Student: The target is a DUF2218 domain-containing protein from Actinomycetes.

Target sequence: MPTTTLVTSVQLSKAEALEILSDALSASWVSDDPGEVTLALHDGVMLSIEVPKFGEDLPLTLDCHHRDPKVLEQVVNQVVSTLTGTLGWTIHIPL

Starting minibinder: NRRRRYRRRLAKFQESVDRSLAFSGLSDKEKKIIQDLLSKDFTAEELYEKSDEYFKKAKKDPNNKFLMRLWWLLYDKAEAVEQAEQ

Modelled complex:
Amino acid sequence: MPTTTLVTSVQLSKAEALEILSDALSASWVSDDPGEVTLALHDGVMLSIEVPKFGEDLPLTLDCHHRDPKVLEQVVNQVVSTLTGTLGWTIHIPL
Amino acid sequence: NRRRRYRRRLAKFQESVDRSLAFSGLSDKEKKIIQDLLSKDFTAEELYEKSDEYFKKAKKDPNNKFLMRLWWLLYDKAEAVEQAEQ
């Protein structure tokens, strides 16, 4: 399944990330596993919040996935625009 | 020394909890409940089990930020305790 990873400039707990991102992206969480933090974006794109294990000084990472790579790219561009514009985050998409 | 590393990791976790709760929109009563629960000396397995209980409640009431924070703070503590044990 096509996946795009967003490396952010921030270090947040899972609870903080879930709260901030659900508000900023107007999305609801849909996780079926208590260890998983997933938001349902529009057009069926799923955003998984990946927080390093506690005590690690690594930034928050977001994994967006969708079956259609064109839908994925379109929604990812919107996510990046929103997080940089509304929250002031710096986002890097690795190769 | 495992005991010293264990205490340091748990102290760092507690500092993170205190910061998170200070900037939350939760009431003082809700913050106290969370802090009291997290102060108990549970094993990692017990913390994962409690986290799952609050996860199930949060699924039924997904806009309840108190339940959501209990779910994740218990999960985060379980990971911290597990890491501190090795």

Tutor: All structures and binding outcomes here are computed predictions, not measurements.

Student: Binder Lys65 forms a salt bridge with target Glu19. Can Lys65 to His be regarded as beneficial for engagement?

Tutor: No, it is predicted to be detrimental. The binder can no longer be placed reliably, so its contacts are unknown. Shorter, mostly uncharged histidine probably cannot sustain the charge pair.

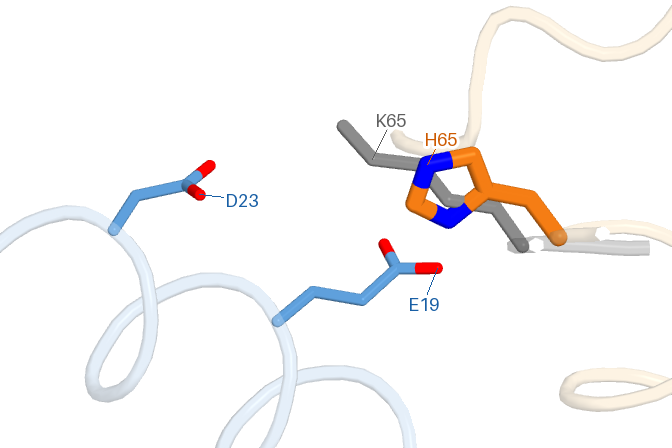
Lys65 to His near target Glu19 and Asp23, with the old side chain gray, the new one orange and target residues blue. Throughout, dashed lines are the polar contacts of just the one model drawn; some don't hold up in repeat predictions, and the text doesn't count them.

Student: Binder Arg69 also pairs with target Glu19. Predict the consequence of Arg69 to Tyr.

Tutor: Probably no change in engagement, so the start remains the running best. Tyrosine lies against target Ala15 and hydrogen-bonds to Glu19, while binder Ser20 and Phe23 gain contacts. These may just offset the lost salt bridge.

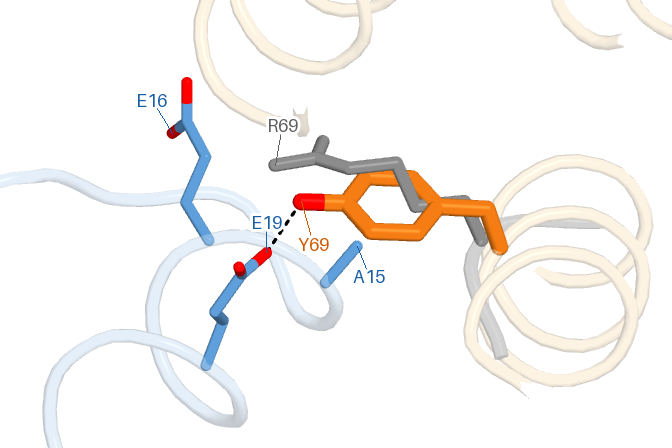
Arg69 to Tyr beside target Ala15, Glu16 and Glu19.

Student: Leu37, in the binder's second helix, makes no lasting target contact. Is the Leu37 to Ile variant predicted to bind more strongly?

Tutor: No, it appears comparable. Isoleucine also stays clear of the target, which likely explains why.

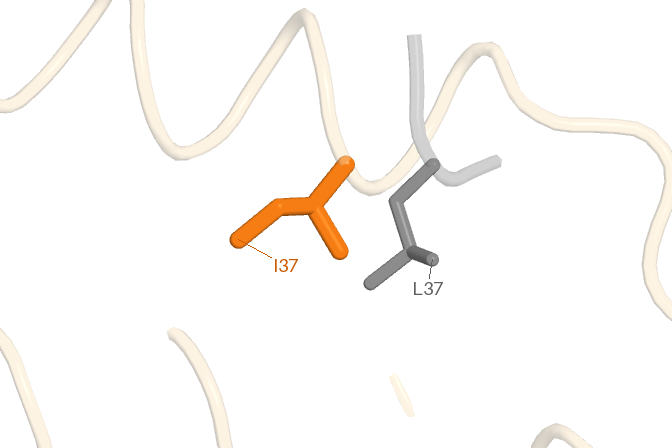
Leu37 to Ile, with no target residue close enough to draw.

Student: Lys12, in the binder's first helix, grazes target Phe54. Is Lys12 to Val beneficial?

Tutor: No, it is predicted to be inconsequential. Valine brushes target Gly55 instead, apparently trading one marginal contact for another.

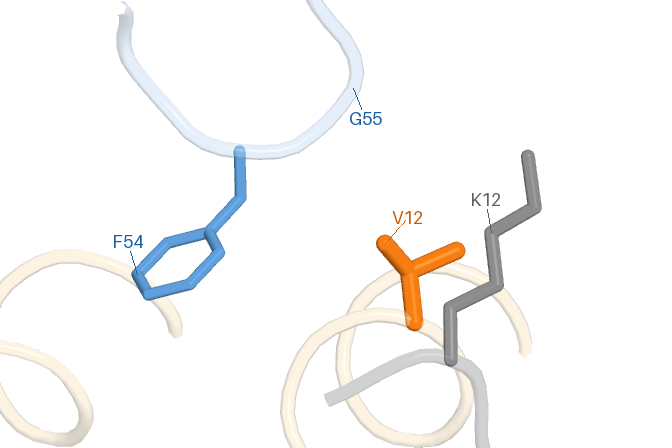
Lys12 to Val near target Phe54 and Gly55.

Student: Phe55, in the binder's third helix, rests against target loop residues Trp29, Asp32, Asp33 and Pro34. What should Phe55 to Gln do?

Tutor: Weaker engagement is expected, and no dependable bound arrangement emerges. Flexible, polar glutamine is probably a poor substitute for a broad ring against this loop.

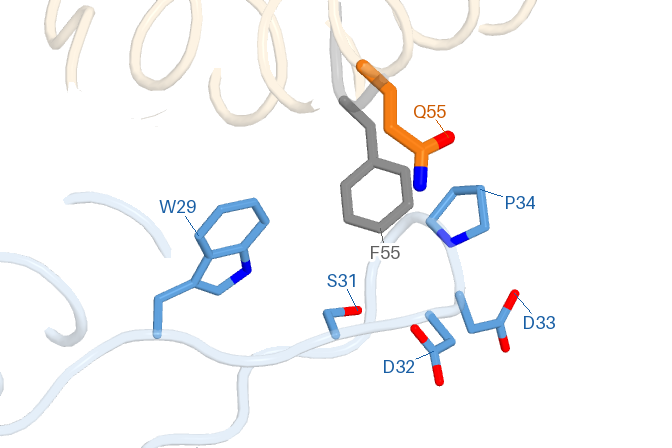
Phe55 to Gln beside target Trp29 and Ser31 through Pro34.

Student: Trp72, in the binder's fourth helix, contacts target Lys14, Ala15, Gly35, Glu36 and Val37. Is the Trp72 to Leu variant predicted to bind more strongly?

Tutor: Yes, far more strongly in the prediction, and it becomes the running best. Leucine keeps target Lys14 and Ala15, gives up the other three and reaches Leu18. Binder Trp71 gains target Ser31, while binder Lys59 loses its salt bridge to target Asp32. A smaller hydrophobic side chain may let the binder settle better against the target's helix.

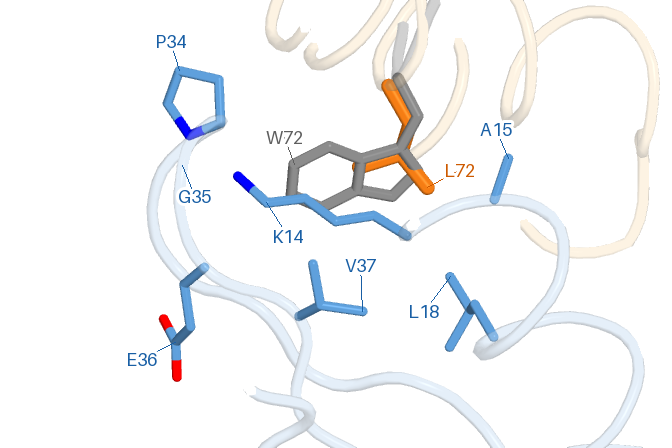
Trp72 to Leu among target Lys14, Ala15, Leu18 and Pro34 through Val37.

Student: With Leu72 in place, binder Arg69 still pairs with target Glu19. Can Arg69 to Tyr be regarded as beneficial here?

Tutor: Yes, it is predicted to be beneficial and joins the running best. Tyrosine again meets target Ala15 and hydrogen-bonds to Glu19. In the binder's first helix, Arg9 gains a hydrogen bond to the backbone of target Phe54, Ser20 gains one to target Ser13, and Phe23 meets target Glu16. The same mutation is neutral alongside Trp72, so its value seems to depend on how that neighbor seats the helix.

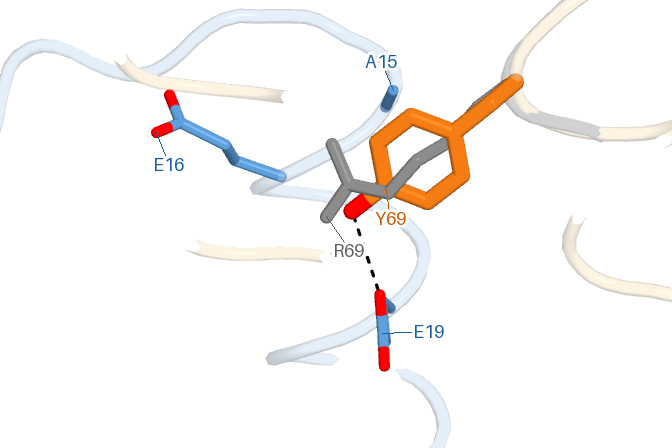
Arg69 to Tyr near target Ala15, Glu16 and Glu19.

Student: Binder Ser51 lightly touches target Pro34. Predict the consequence of Ser51 to Asn.

Tutor: Probably weaker engagement than the running best. Asparagine still only skims that proline. Some contacts appear elsewhere, but binder Trp71 and Tyr75 lose their packing against target Pro34, and binder Phe55 loses target Trp29. The larger side chain may nudge the loop away from these rings.

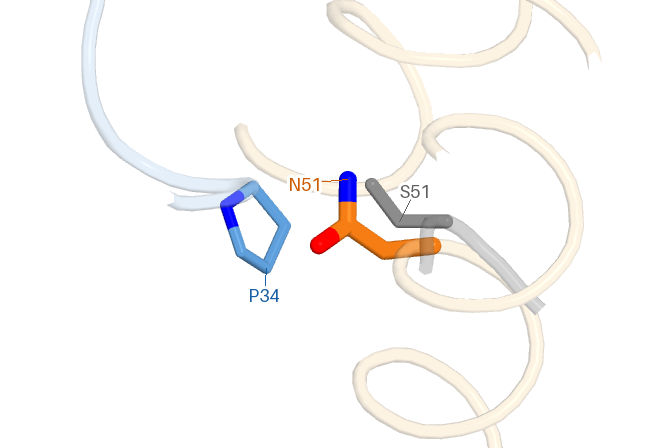
Ser51 to Asn beside target Pro34.

Student: Binder Phe55 now covers target Trp29 and Ser31 through Pro34. Is the Phe55 to Trp variant predicted to bind more strongly?

Tutor: No, it appears comparable, so Phe55 stays. Tryptophan covers target Ser31 through Pro34 and hydrogen-bonds to Ser31, but loses Trp29, and binder Trp71 and Leu72 lose target Leu18. Taken with the glutamine variant, this suggests that an aromatic face matters more than which ring supplies it.

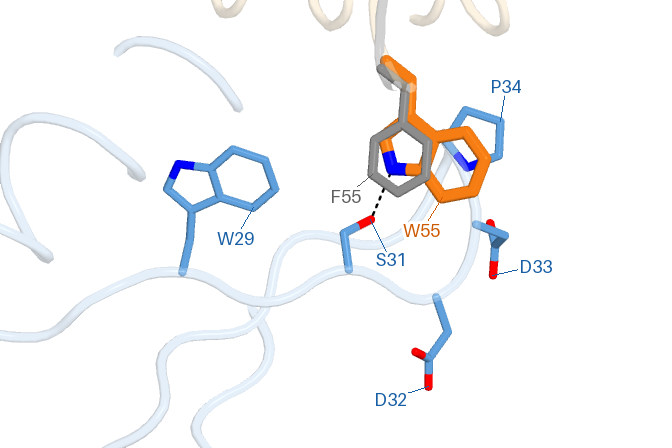
Phe55 to Trp beside target Trp29 and Ser31 through Pro34.

Student: Binder Lys59 lies against target Trp29. Would Lys59 to Arg benefit engagement?

Tutor: No, the computed effect is negligible. Arginine keeps that contact and adds a salt bridge to target Asp32, but the cost of drawing both charges out of water may cancel the gain.

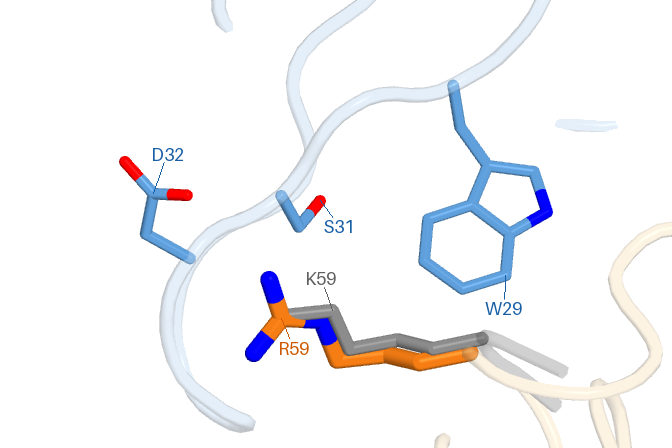
Lys59 to Arg near target Trp29, Ser31 and Asp32.

Student: Binder Arg9 hydrogen-bonds to the backbone of target Phe54. What is the consequence of Arg9 to Ile?

Tutor: Stronger engagement is predicted, and Ile9 joins Leu72 and Tyr69 in the running best. Isoleucine only grazes target Phe54, whose backbone now bonds to binder Gln83, while binder Leu72 loses target Leu18. A nonpolar neighbor may suit the phenyl ring, but the contacts do not clearly explain the gain.

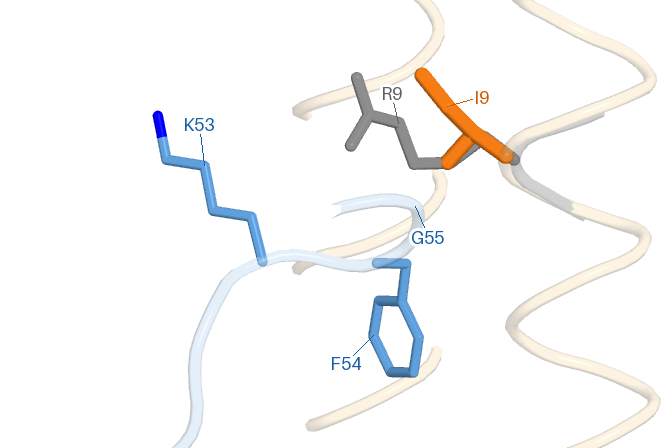
Arg9 to Ile near target Lys53, Phe54 and Gly55.

Student: Binder Tyr69 touches target Ala15 and hydrogen-bonds to Glu19. Is the Tyr69 to Arg variant predicted to bind more strongly?

Tutor: No, its modelled binding is far weaker. The salt bridge to target Glu19 returns, but binder Ser20 loses target Ser13 and Glu16, and binder Phe23 also loses Glu16. With Leu72 present, this position seems to prefer an uncharged packing group to another charge pair.

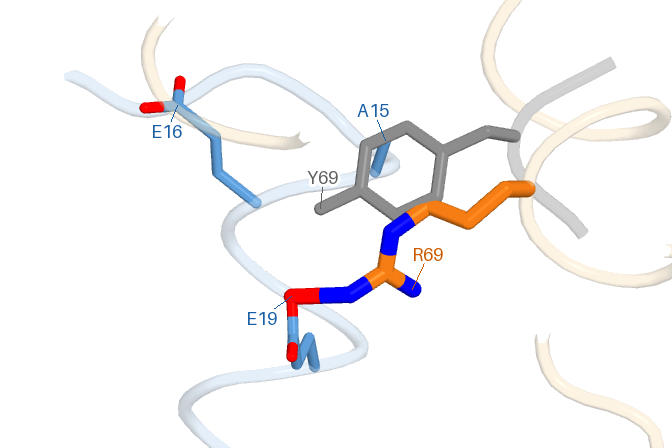
Tyr69 to Arg beside target Ala15, Glu16 and Glu19.

Student: Starting from the same tyrosine contacts, can Tyr69 to Leu be regarded as beneficial?

Tutor: No, it is predicted to make little difference, so Tyr69 stays. Leucine rests against target Glu19 without a hydrogen bond. Binder Ser20 and Phe23 lose the same contacts as with arginine, but find target Glu19 and Asp23, respectively. Tyrosine's hydroxyl therefore seems dispensable.

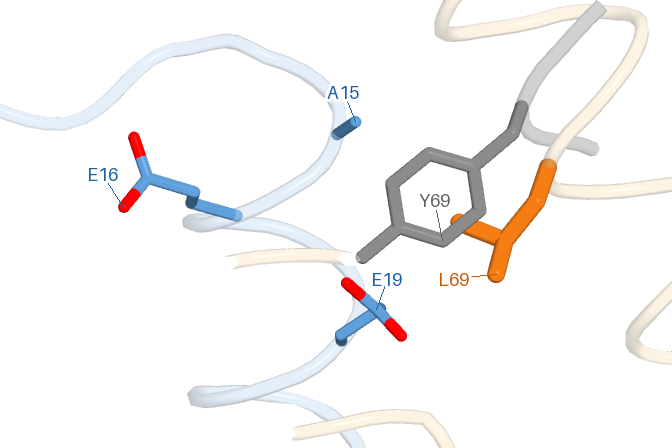
Tyr69 to Leu beside target Ala15, Glu16 and Glu19.

Student: Binder Leu72 sits against target Lys14 and Ala15. Predict the consequence of Leu72 to Asn.

Tutor: Probably weaker engagement. Asparagine keeps only Ala15, binder Trp71 loses target Leu18 and Ser31, and binder Asp52 loses target Pro34. Asparagine is near leucine in size but polar, so the position likely needs hydrophobic character as well as modest bulk.

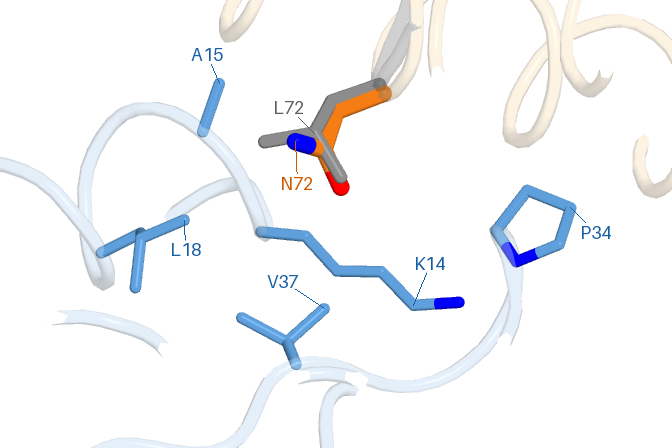
Leu72 to Asn among target Lys14, Ala15, Leu18, Pro34 and Val37.

Student: Binder Trp71 contacts target Leu18, Trp29, Ser31 and Pro34, and hydrogen-bonds to that proline's backbone. Is the Trp71 to Gly variant predicted to bind more strongly?

Tutor: No, it is expected to bind far more weakly. Glycine has no stable hold on the target, and binder Asp52 and Pro62 lose packing against the target loop. The indole probably ties together the target's helix and loop, and glycine may also loosen the binder's own helix.

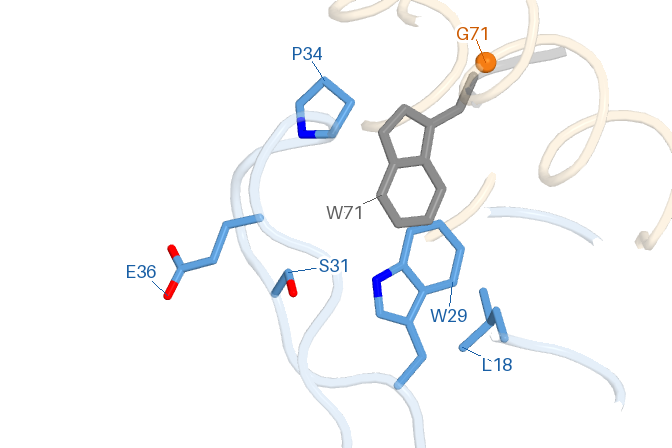
Trp71 to Gly among target Leu18, Trp29, Ser31, Pro34 and Glu36.

Student: Binder Arg8 has no persistent target contact. Is Arg8 to Lys beneficial?

Tutor: No, it is predicted to be inconsequential. Lysine keeps the charge and likewise finds no partner, so the interface presumably changes little.

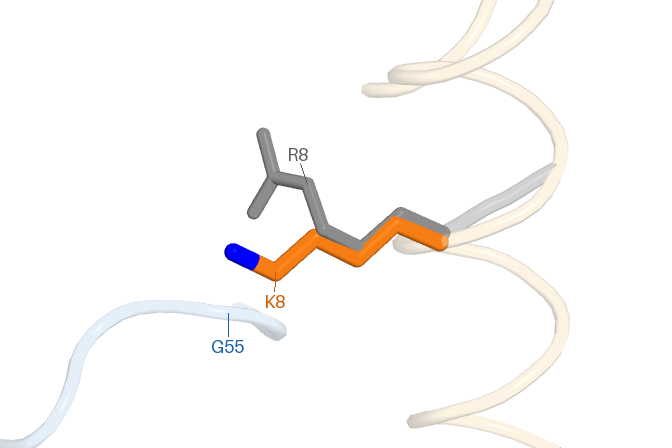
Arg8 to Lys near target Gly55.

Student: Which variant is best overall?

Tutor: The one combining Trp72 to Leu, Arg69 to Tyr and Arg9 to Ile. It is predicted to bind far better than the start, with a confidently modelled interface.

Its sequence: NRRRRYRRILAKFQESVDRSLAFSGLSDKEKKIIQDLLSKDFTAEELYEKSDEYFKKAKKDPNNKFLMYLWLLLYDKAEAVEQAEQ

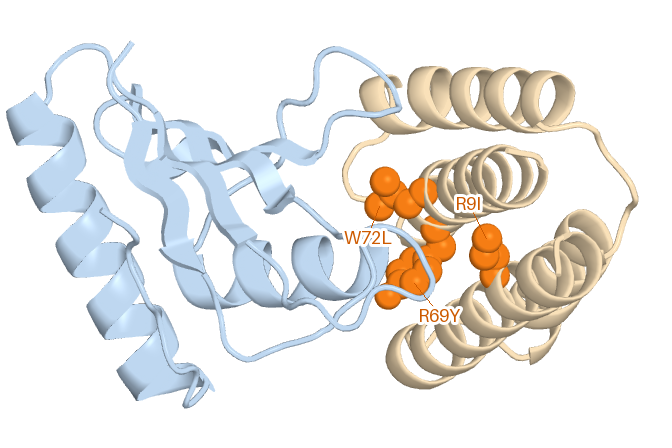
The whole final complex, with the target pale blue, the binder pale orange and side chains that differ from the start as orange spheres.

Student: What does this target want from a binder?

Tutor: The predictions favor aromatic rings against the target loop from Trp29 to Pro34: tryptophan at binder position 71, and phenylalanine or tryptophan at 55. Against the target helix from Lys14 to Glu19, they favor a medium-sized hydrophobic residue, leucine, at binder position 72, together with uncharged tyrosine or leucine at 69 and lysine at 65 to pair with target Glu19. They also prefer small serine to asparagine at binder position 51, and isoleucine to arginine at 9, beside target Phe54.

In the binder, they disfavor removing the rings at 55 or 71, histidine at 65, bulky or polar residues at 72, and arginine at 69 once Leu72 is present. The substitutions tried at peripheral positions 8, 12 and 37 bring no predicted gain, and neither does an extra salt bridge from position 59.